Designing a minibinder against a DUF4258 domain-containing protein

The target is a DUF4258 domain-containing protein, with this sequence: MLVYIEVLSKLGQQIRTTKRHWDAIVGKHESVTGLEEQVKETLRNPAYVRLSKEDKAVYLYYAPYGGYFLCVVCRHLNGDGFIITAYLTDKIKKGVTVYETD

The starting minibinder has this sequence: QIAQLIKEAASLLKRIKKIASSPEEKKRWSKLQFYFEFLLFEIKSSGDLDDPEFRKEIESDLKEIKKRLIALEKDVKANQ

Here is the predicted structure of the unmutated complex.
């Protein structure tokens, strides 16, 4: 597995993705083009982390970015994890919040 | 074949989970589970099994996972 992004998240998970998958994310969400460092920082220091209602292994990390929020969606796997997708949004849907910064 | 390799790796993971007991054995198991789950995710999401280069990479990675799972099972059984 060729790792392109690797970062220890605020929730203690070593989150990874490949260049192939990052390019697929950018292809779907062109607004995150070139935001690799902002993705890492969102995972390191999110403003919010939400647990997915549909999948207990899926976590949504949010941080402010350019008047929007950068959302990084990850799957957690017992101390490891990978990025599912990332996108910019103007809405954080409150639900099951598992982390909130001061 | 990719389908066969997936079935074999999944079977090994399930079987080893039942018998792995030490923290070291469980950690080795977890790292192989992660690797396997990520490959399955790539197949479903960003990869294309009709692309010969991607298919070759997936086959190589699944063979490596299977090799390491076989070695782990042998080590776990030897320590019982």
């Amino acid at each position: 597995m060729l790792v392109y992004i690797e970062v220890l998240s605020k929730l203690g998970q070593q989150i990874r993705t490949t260049k192939r998958h990052w390019d697929a994310i950018v292809g779907k969400h062109e607004s995150v083009t070139g935001l690799e460092e902002q993705v890492k920082e969102t995972l390191r220091n999110p403003a919010y982390v939400r647990l997915s209602k549909e999948d207990k292994a899926v976590y949504l990390y949010y941080a402010p970015y350019g008047g929007y929020f950068l959302c990084v969606v990850c799957r957690h796997l017992n101390g490891d994890g990978f990025i599912i997708t990332a996108y910019l949004t103007d809405k954080i849907k409150k639900g099951v919040t598992v982390y909130e910064t001061d | 074949q990719i389908a066969q390799l997936i079935k074999e790796a999944a079977s090994l993971l399930k079987r080893i989970k039942k018998i792995a007991s030490s923290p070291e054995e469980k950690k080795r198991w977890s790292k192989l589970q992660f690797y396997f789950e990520f490959l399955l995710f790539e197949i479903k999401s960003s990869g294309d099994l009709d692309d010969p280069e991607f298919r070759k990479e997936i086959e190589s990675d699944l063979k490596e996972i299977k090799k390491r799972l076989i070695a782990l099972e042998k080590d776990v059984k030897a320590n019982q």

The structures and binding effects described here may be plausible, but all are predictions, not measurements.

Trial 1. We begin with two edits in the binder's second helix, Lys31Arg and Phe34Ile, and together they are predicted to boost binding. Ile34 keeps the phenylalanine's contacts with target Leu77, Asp80, Gly81 and Phe82, but no longer reaches Met1 or Arg16. Arg31 gives up the lysine's salt bridge to target Asp80 and stays near the like charge of target Arg16. These losses do not explain the gain, and neither edit can be credited alone. Both enter the baseline, our best design so far.

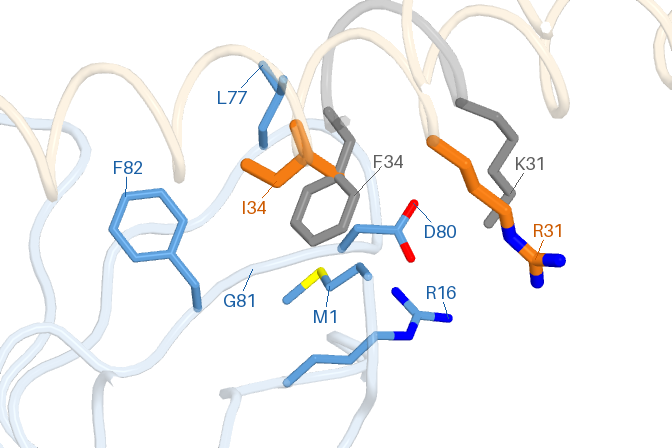
Phe34Ile and Lys31Arg, with old side chains in gray, new ones in orange, and target Met1, Arg16, Leu77, Asp80, Gly81 and Phe82 in blue. Here and below, any dashes link polar atoms that lie close in one sampled model; a bond that most other predictions lack is treated as absent in the text.

Trial 2. Further along the same helix we try Glu42Trp, and computed binding goes down sharply. The glutamate forms a salt bridge with target Arg20. Tryptophan lies against target Arg20 and His21 but offers no negative charge, and binder Asp61 loses its own bridge to Arg20 as well. Charge pairing seems to be worth more here than a broad aromatic surface, so Glu42 stays.

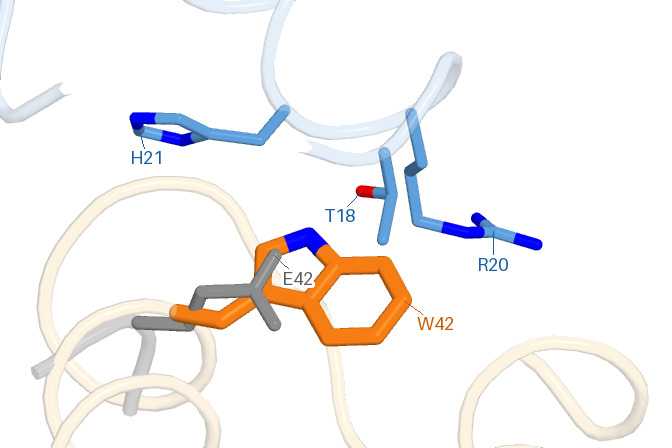
Glu42Trp beside target Thr18, Arg20 and His21.

Trial 3. Back at binder position 34, Ile34Thr is expected to enhance affinity. Threonine still sits against target Leu77, Asp80 and Gly81, while the contact with Phe82 disappears. It is branched like isoleucine but smaller, and it carries a hydroxyl, which may be a better match for a patch that includes a charged aspartate. Thr34 is carried forward.

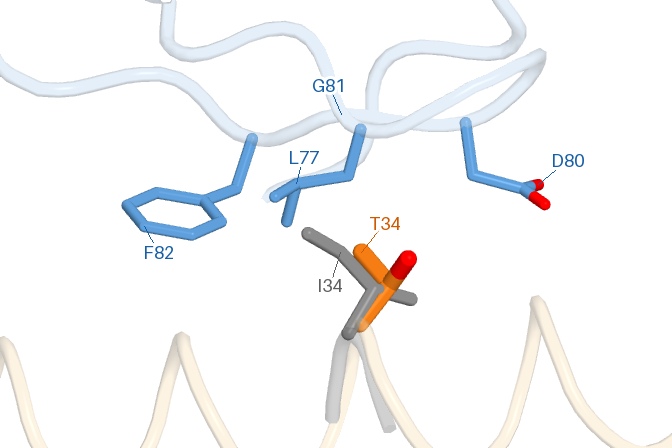
Ile34Thr with target Leu77, Asp80, Gly81 and Phe82.

Trial 4. With Glu37Arg in the second helix and Glu57Asp in the third, the design is far less likely to bind, by the model. Arg37 rests on target Leu77 as the glutamate does, but brings a positive charge close to target Arg75. The shorter Asp57 preserves the salt bridge to target Arg20. Repulsion from Arg75 is a reasonable suspect, although the paired edits leave the cause open. We keep neither.

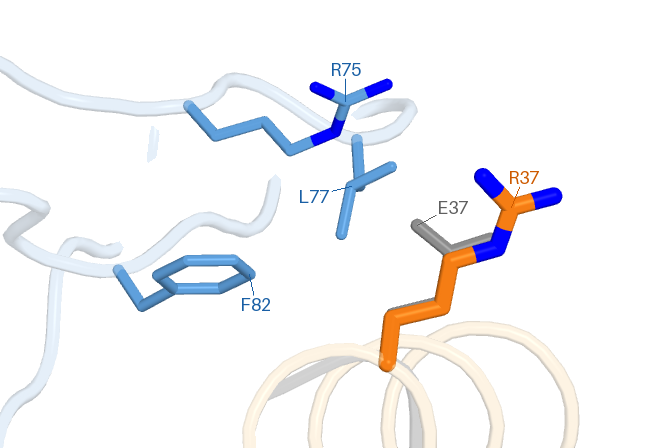
Glu37Arg near target Arg75, Leu77 and Phe82.

Trial 5. Ser30Met and Glu42Asp, both in the second helix, are predicted to diminish binding greatly. Methionine trades the serine's hydrogen bond to target Asp80 for contact with target Asn78. Asp42, a carbon shorter than glutamate, only grazes target Arg20 and His21, and the salt bridges from binder positions 42 and 61 to Arg20 vanish. Reach may matter as well as charge, though the lost hydrogen bond could also contribute. The baseline stands.

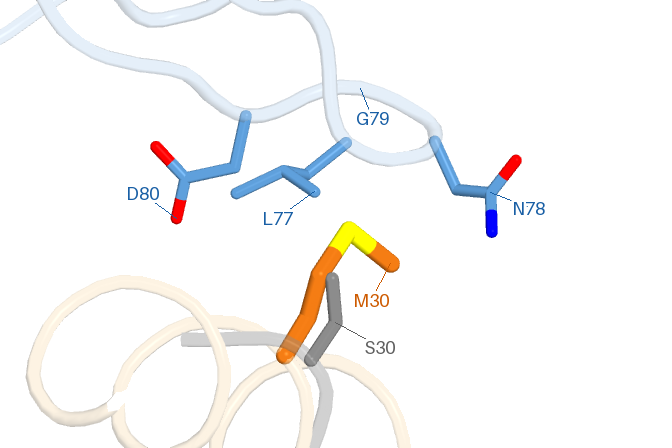
Ser30Met alongside target Leu77, Asn78, Gly79 and Asp80.

Trial 6. Next come Phe38Trp in the second helix and Phe54Thr in the third, a pair predicted to be very harmful. In the baseline, Phe38 nestles against target Thr18, His21 and Phe82, while Phe54 leans on target Arg20. The edited binder cannot be placed on the target with any certainty, so its contacts are unknown. Crowding at 38 and lost packing at 54 are only possibilities. Both edits are dropped.

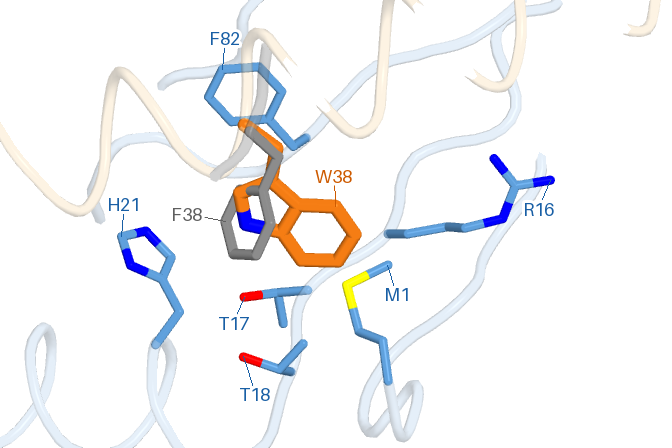
Phe38Trp with target Met1, Arg16, Thr17, Thr18, His21 and Phe82.

Trial 7. We make Gln33His in the second helix, and computed binding goes up. The glutamine has no lasting contact with the target, whereas histidine just brushes target Leu77. Meanwhile, binder Thr34 loses its contact with that same leucine. So small an exchange does not really account for the improvement, but His33 joins the baseline.

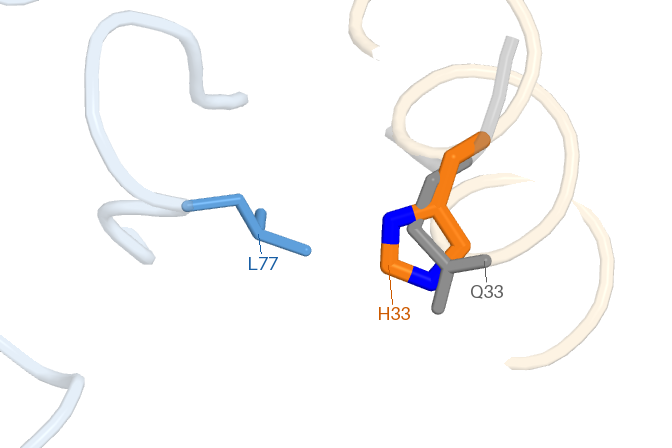
Gln33His next to target Leu77.

Trial 8. His33Trp and Ser46Trp, both on the second helix, are expected to reduce affinity. Each replaces a glancing contact with a fuller one: Trp33 lies against target Leu77, and Trp46 covers target Arg20, His21 and Ala24, with a hydrogen bond to His21. Elsewhere, binder Arg31 stops resting on target Arg16. Perhaps the bulky rings shift how the helix sits, at a cost that the added contact cannot repay. Neither is kept.

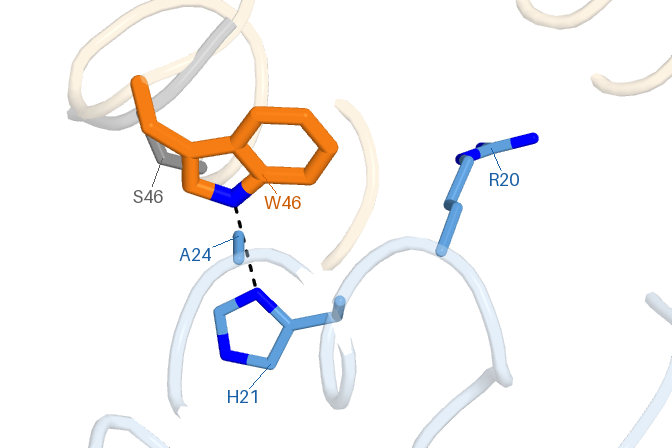
Ser46Trp with target Arg20, His21 and Ala24.

Trial 9. Arg31Lys together with Thr34Trp leaves the design less likely to bind, by the model. Where threonine meets target Asp80 and Gly81, tryptophan also reaches Arg16, Leu77 and Phe82 and hydrogen bonds to the Gly81 backbone. Binder Asp61 gains contact with target Met1. However, Lys31 lacks the arginine's hold on target Arg16, and binder Ser30 loses its hydrogen bond to target Asp80. Those losses may outweigh the gains, and either edit could be responsible. Arg31 and Thr34 remain.

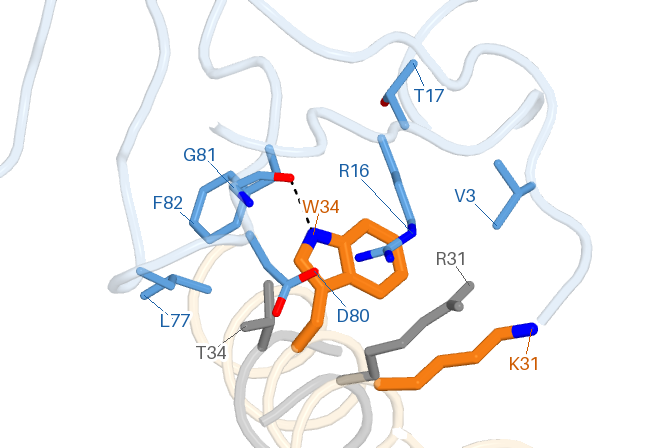
Thr34Trp and Arg31Lys among target residues including Arg16, Leu77, Asp80, Gly81 and Phe82.

Trial 10. In the third helix, Arg68Tyr is predicted to be harmless, with binding about the same. The arginine only skims target Met1, and the tyrosine finds no steady partner. Binder Glu64 picks up a hydrogen bond to the backbone of Met1, with no evident net benefit. Position 68 appears to be peripheral, and the baseline keeps its arginine.

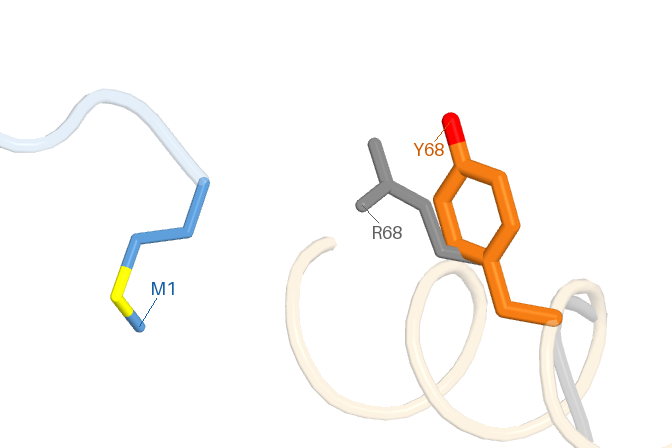
Arg68Tyr near target Met1.

Trial 11. Now we exchange acids, with Glu37Asp in the second helix and Asp61Glu in the third, and computed binding goes down steeply. Asp37 retains contact with target Leu77 and adds a salt bridge to target Arg75, while Glu61 still pairs with target Arg20. Binder Thr34 regains Leu77, and binder Tyr35 hydrogen bonds to the backbone of target Met1. These contacts look favorable and do not explain the result. Both edits are set aside.

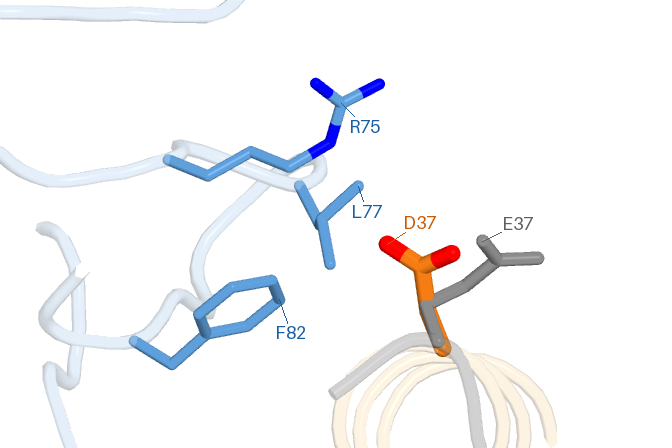
Glu37Asp with target Arg75, Leu77 and Phe82.

Trial 12. Phe41Tyr adds a hydroxyl to a ring on the second helix, and it is predicted to diminish binding severely. Either ring sits against target His21, Phe82 and Ile84, so the contacts reveal no cause. Burying a hydroxyl in a largely nonpolar patch can be costly, and that may apply with the binder seated as it is in this baseline. Phe41 stays.

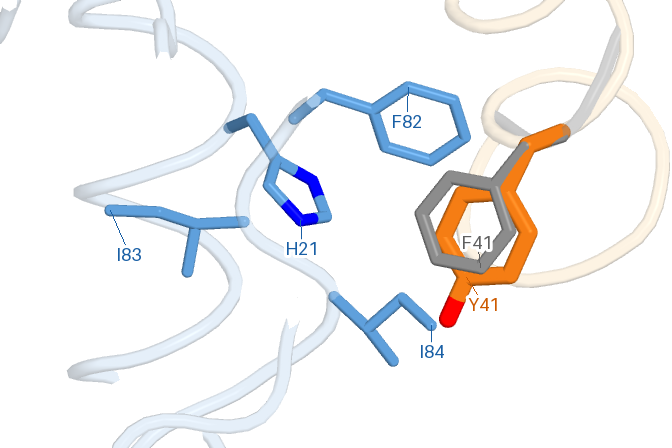
Phe41Tyr beside target His21, Phe82, Ile83 and Ile84.

Trial 13. Trimming a side chain with His33Ala is predicted to be harmful. Alanine, like histidine, makes only faint contact with target Leu77, so the contacts offer no explanation. Histidine now comes out ahead of both glutamine and alanine in single edits, which suggests that its ring contributes something subtle. We retain His33.

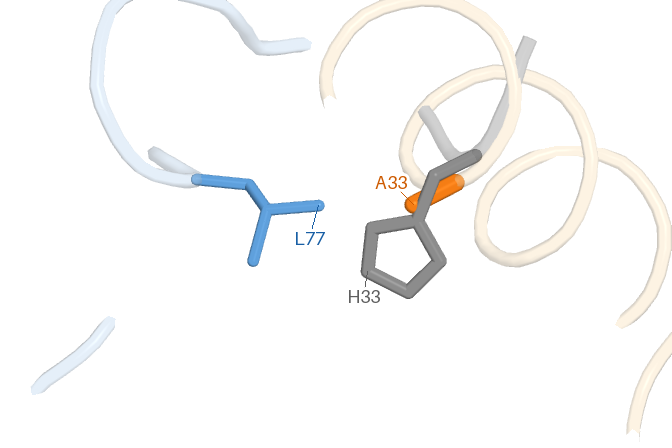
His33Ala next to target Leu77.

Trial 14. Tyr35Asp and Phe38Leu, about a turn apart on the second helix, are expected to enhance affinity. Asp35 keeps the tyrosine's contact with target Met1 and adds a salt bridge to target Arg16. Leu38 stays on target Phe82 but exchanges Thr18 and His21 for Met1 and Thr17. Binder Arg31 also gains a backbone hydrogen bond with Arg16, and binder Thr34 settles against target Arg16 and Leu77. The new charge pair and smaller side chain may together seat the helix more snugly. Both edits enter the baseline.

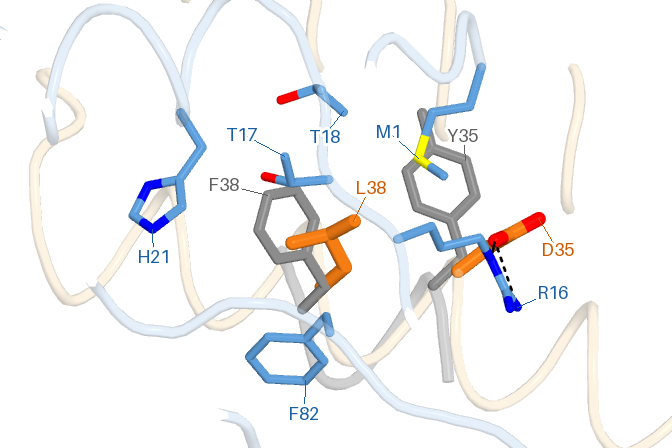
Phe38Leu and Tyr35Asp with target Met1, Arg16, Thr17, Thr18, His21 and Phe82.

Trial 15. With Asp61His in the third helix, the design is much less likely to bind, by the model. The aspartate touches target Met1 and forms a salt bridge with target Arg20, whereas histidine loses the bridge and hardly reaches Met1. Binder Glu42 loses its bridge to Arg20 too, and binder Asp35 and Leu38 part from target Met1 and Thr17, respectively. The acids around Arg20 seem to work as a network. Asp61 is kept.

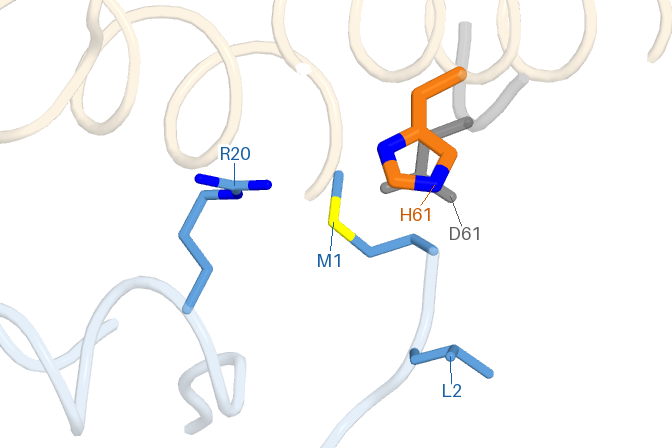
Asp61His near target Met1, Leu2 and Arg20.

Trial 16. Phe41Tyr returns, now on the baseline carrying Asp35 and Leu38, and computed binding is essentially unchanged. Once more, both rings contact target His21, Phe82 and Ile84. The contrast with trial 12 suggests that the hydroxyl's cost depends on its surroundings. The smaller Leu38 nearby might leave room for it, although the contacts do not show this. With nothing gained, Phe41 remains.

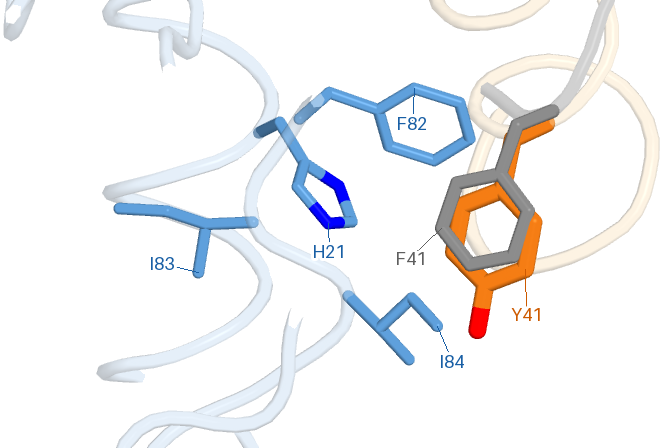
Phe41Tyr with target His21, Phe82, Ile83 and Ile84.

Trial 17. Thr34Arg and Leu38Val are expected to reduce affinity markedly. Arg34 keeps the threonine's contacts and adds salt bridges to target Glu6 and Asp80 and a hydrogen bond to the backbone of target Gln14, but sits near the positive target Arg16. Binder Arg31 loses its own bridge to Glu6 and its backbone hydrogen bond with Arg16. Val38 holds target Phe82 but not Met1 or Thr17. Competition between the binder's arginines, thinner packing at 38, or both may be the cause. Neither edit is adopted.

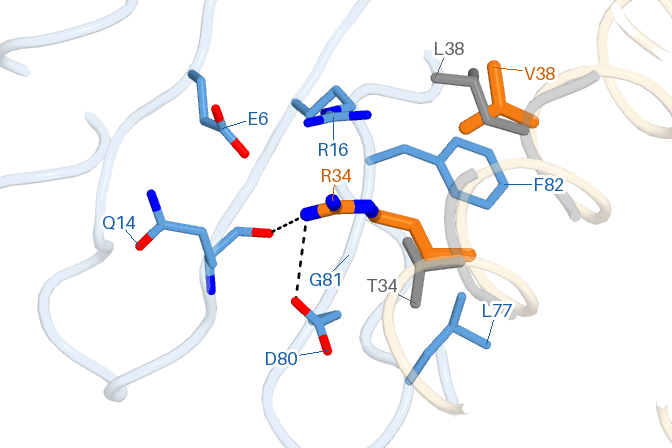
Thr34Arg and Leu38Val among target residues including Glu6, Gln14, Arg16, Asp80 and Phe82.

Trial 18. Arg31Glu reverses a charge on the second helix and is predicted to be strongly harmful. Glutamate removes the like-charge pairing with target Arg16 and keeps the backbone hydrogen bond, but gives up both the packing against Arg16 and the salt bridge to target Glu6. Binder Ser30 shifts its hydrogen bond from target Asp80 to the backbone of Asn78, and binder Leu38 leaves target Met1. The arginine's contacts apparently outweigh any repulsion, and it stays.

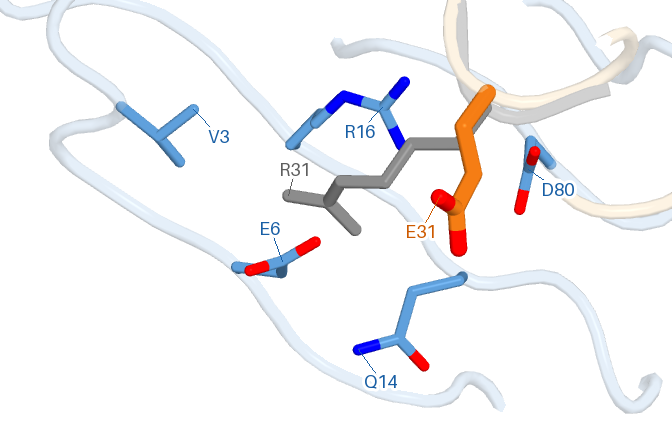
Arg31Glu with target Val3, Glu6, Gln14, Arg16 and Asp80.

The best design overall is the baseline from trial 14, which differs from the start by Lys31Arg, Gln33His, Phe34Thr, Tyr35Asp and Phe38Leu. It is predicted to bind far better than the starting design, and its interface is modelled with confidence.

Its sequence is: QIAQLIKEAASLLKRIKKIASSPEEKKRWSRLHTDFELLLFEIKSSGDLDDPEFRKEIESDLKEIKKRLIALEKDVKANQ

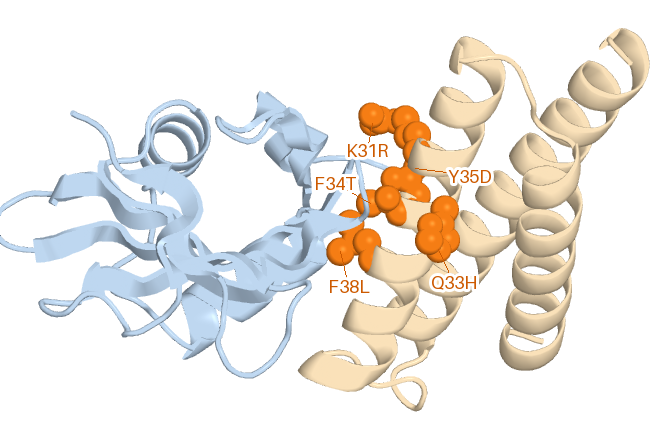
The whole final complex, with the target in pale blue, the binder in pale orange, and side chains that differ from the start as orange spheres.

So what does this target want from a binder? Around target Arg20, the predictions favor a cluster of acids, binder Glu42, Glu57 and Asp61, with Phe54 alongside. Replacing Glu42 with tryptophan or Asp61 with histidine is enough to cause a large predicted loss. Around target Glu6, Arg16 and Asp80, they favor a polar arrangement on the binder: a hydrogen-bonding serine at 30, a long, positive arginine at 31, a small threonine at 34 and an aspartate at 35. Histidine is preferred at 33, for reasons the contacts leave unclear.

Against target Phe82 and its neighbors, the predictions favor nonpolar side chains, binder Leu38 and Phe41, although the benefit of Leu38 is seen only together with Asp35. Tyrosine at 41 is at best tolerated. The predictions argue against an acid at binder position 31 and, from paired edits only, against a positive charge near target Arg75 or changes in the length of the interface acids. They also discourage adding bulk just to gain contact, since every trial that introduces a tryptophan lowers computed binding.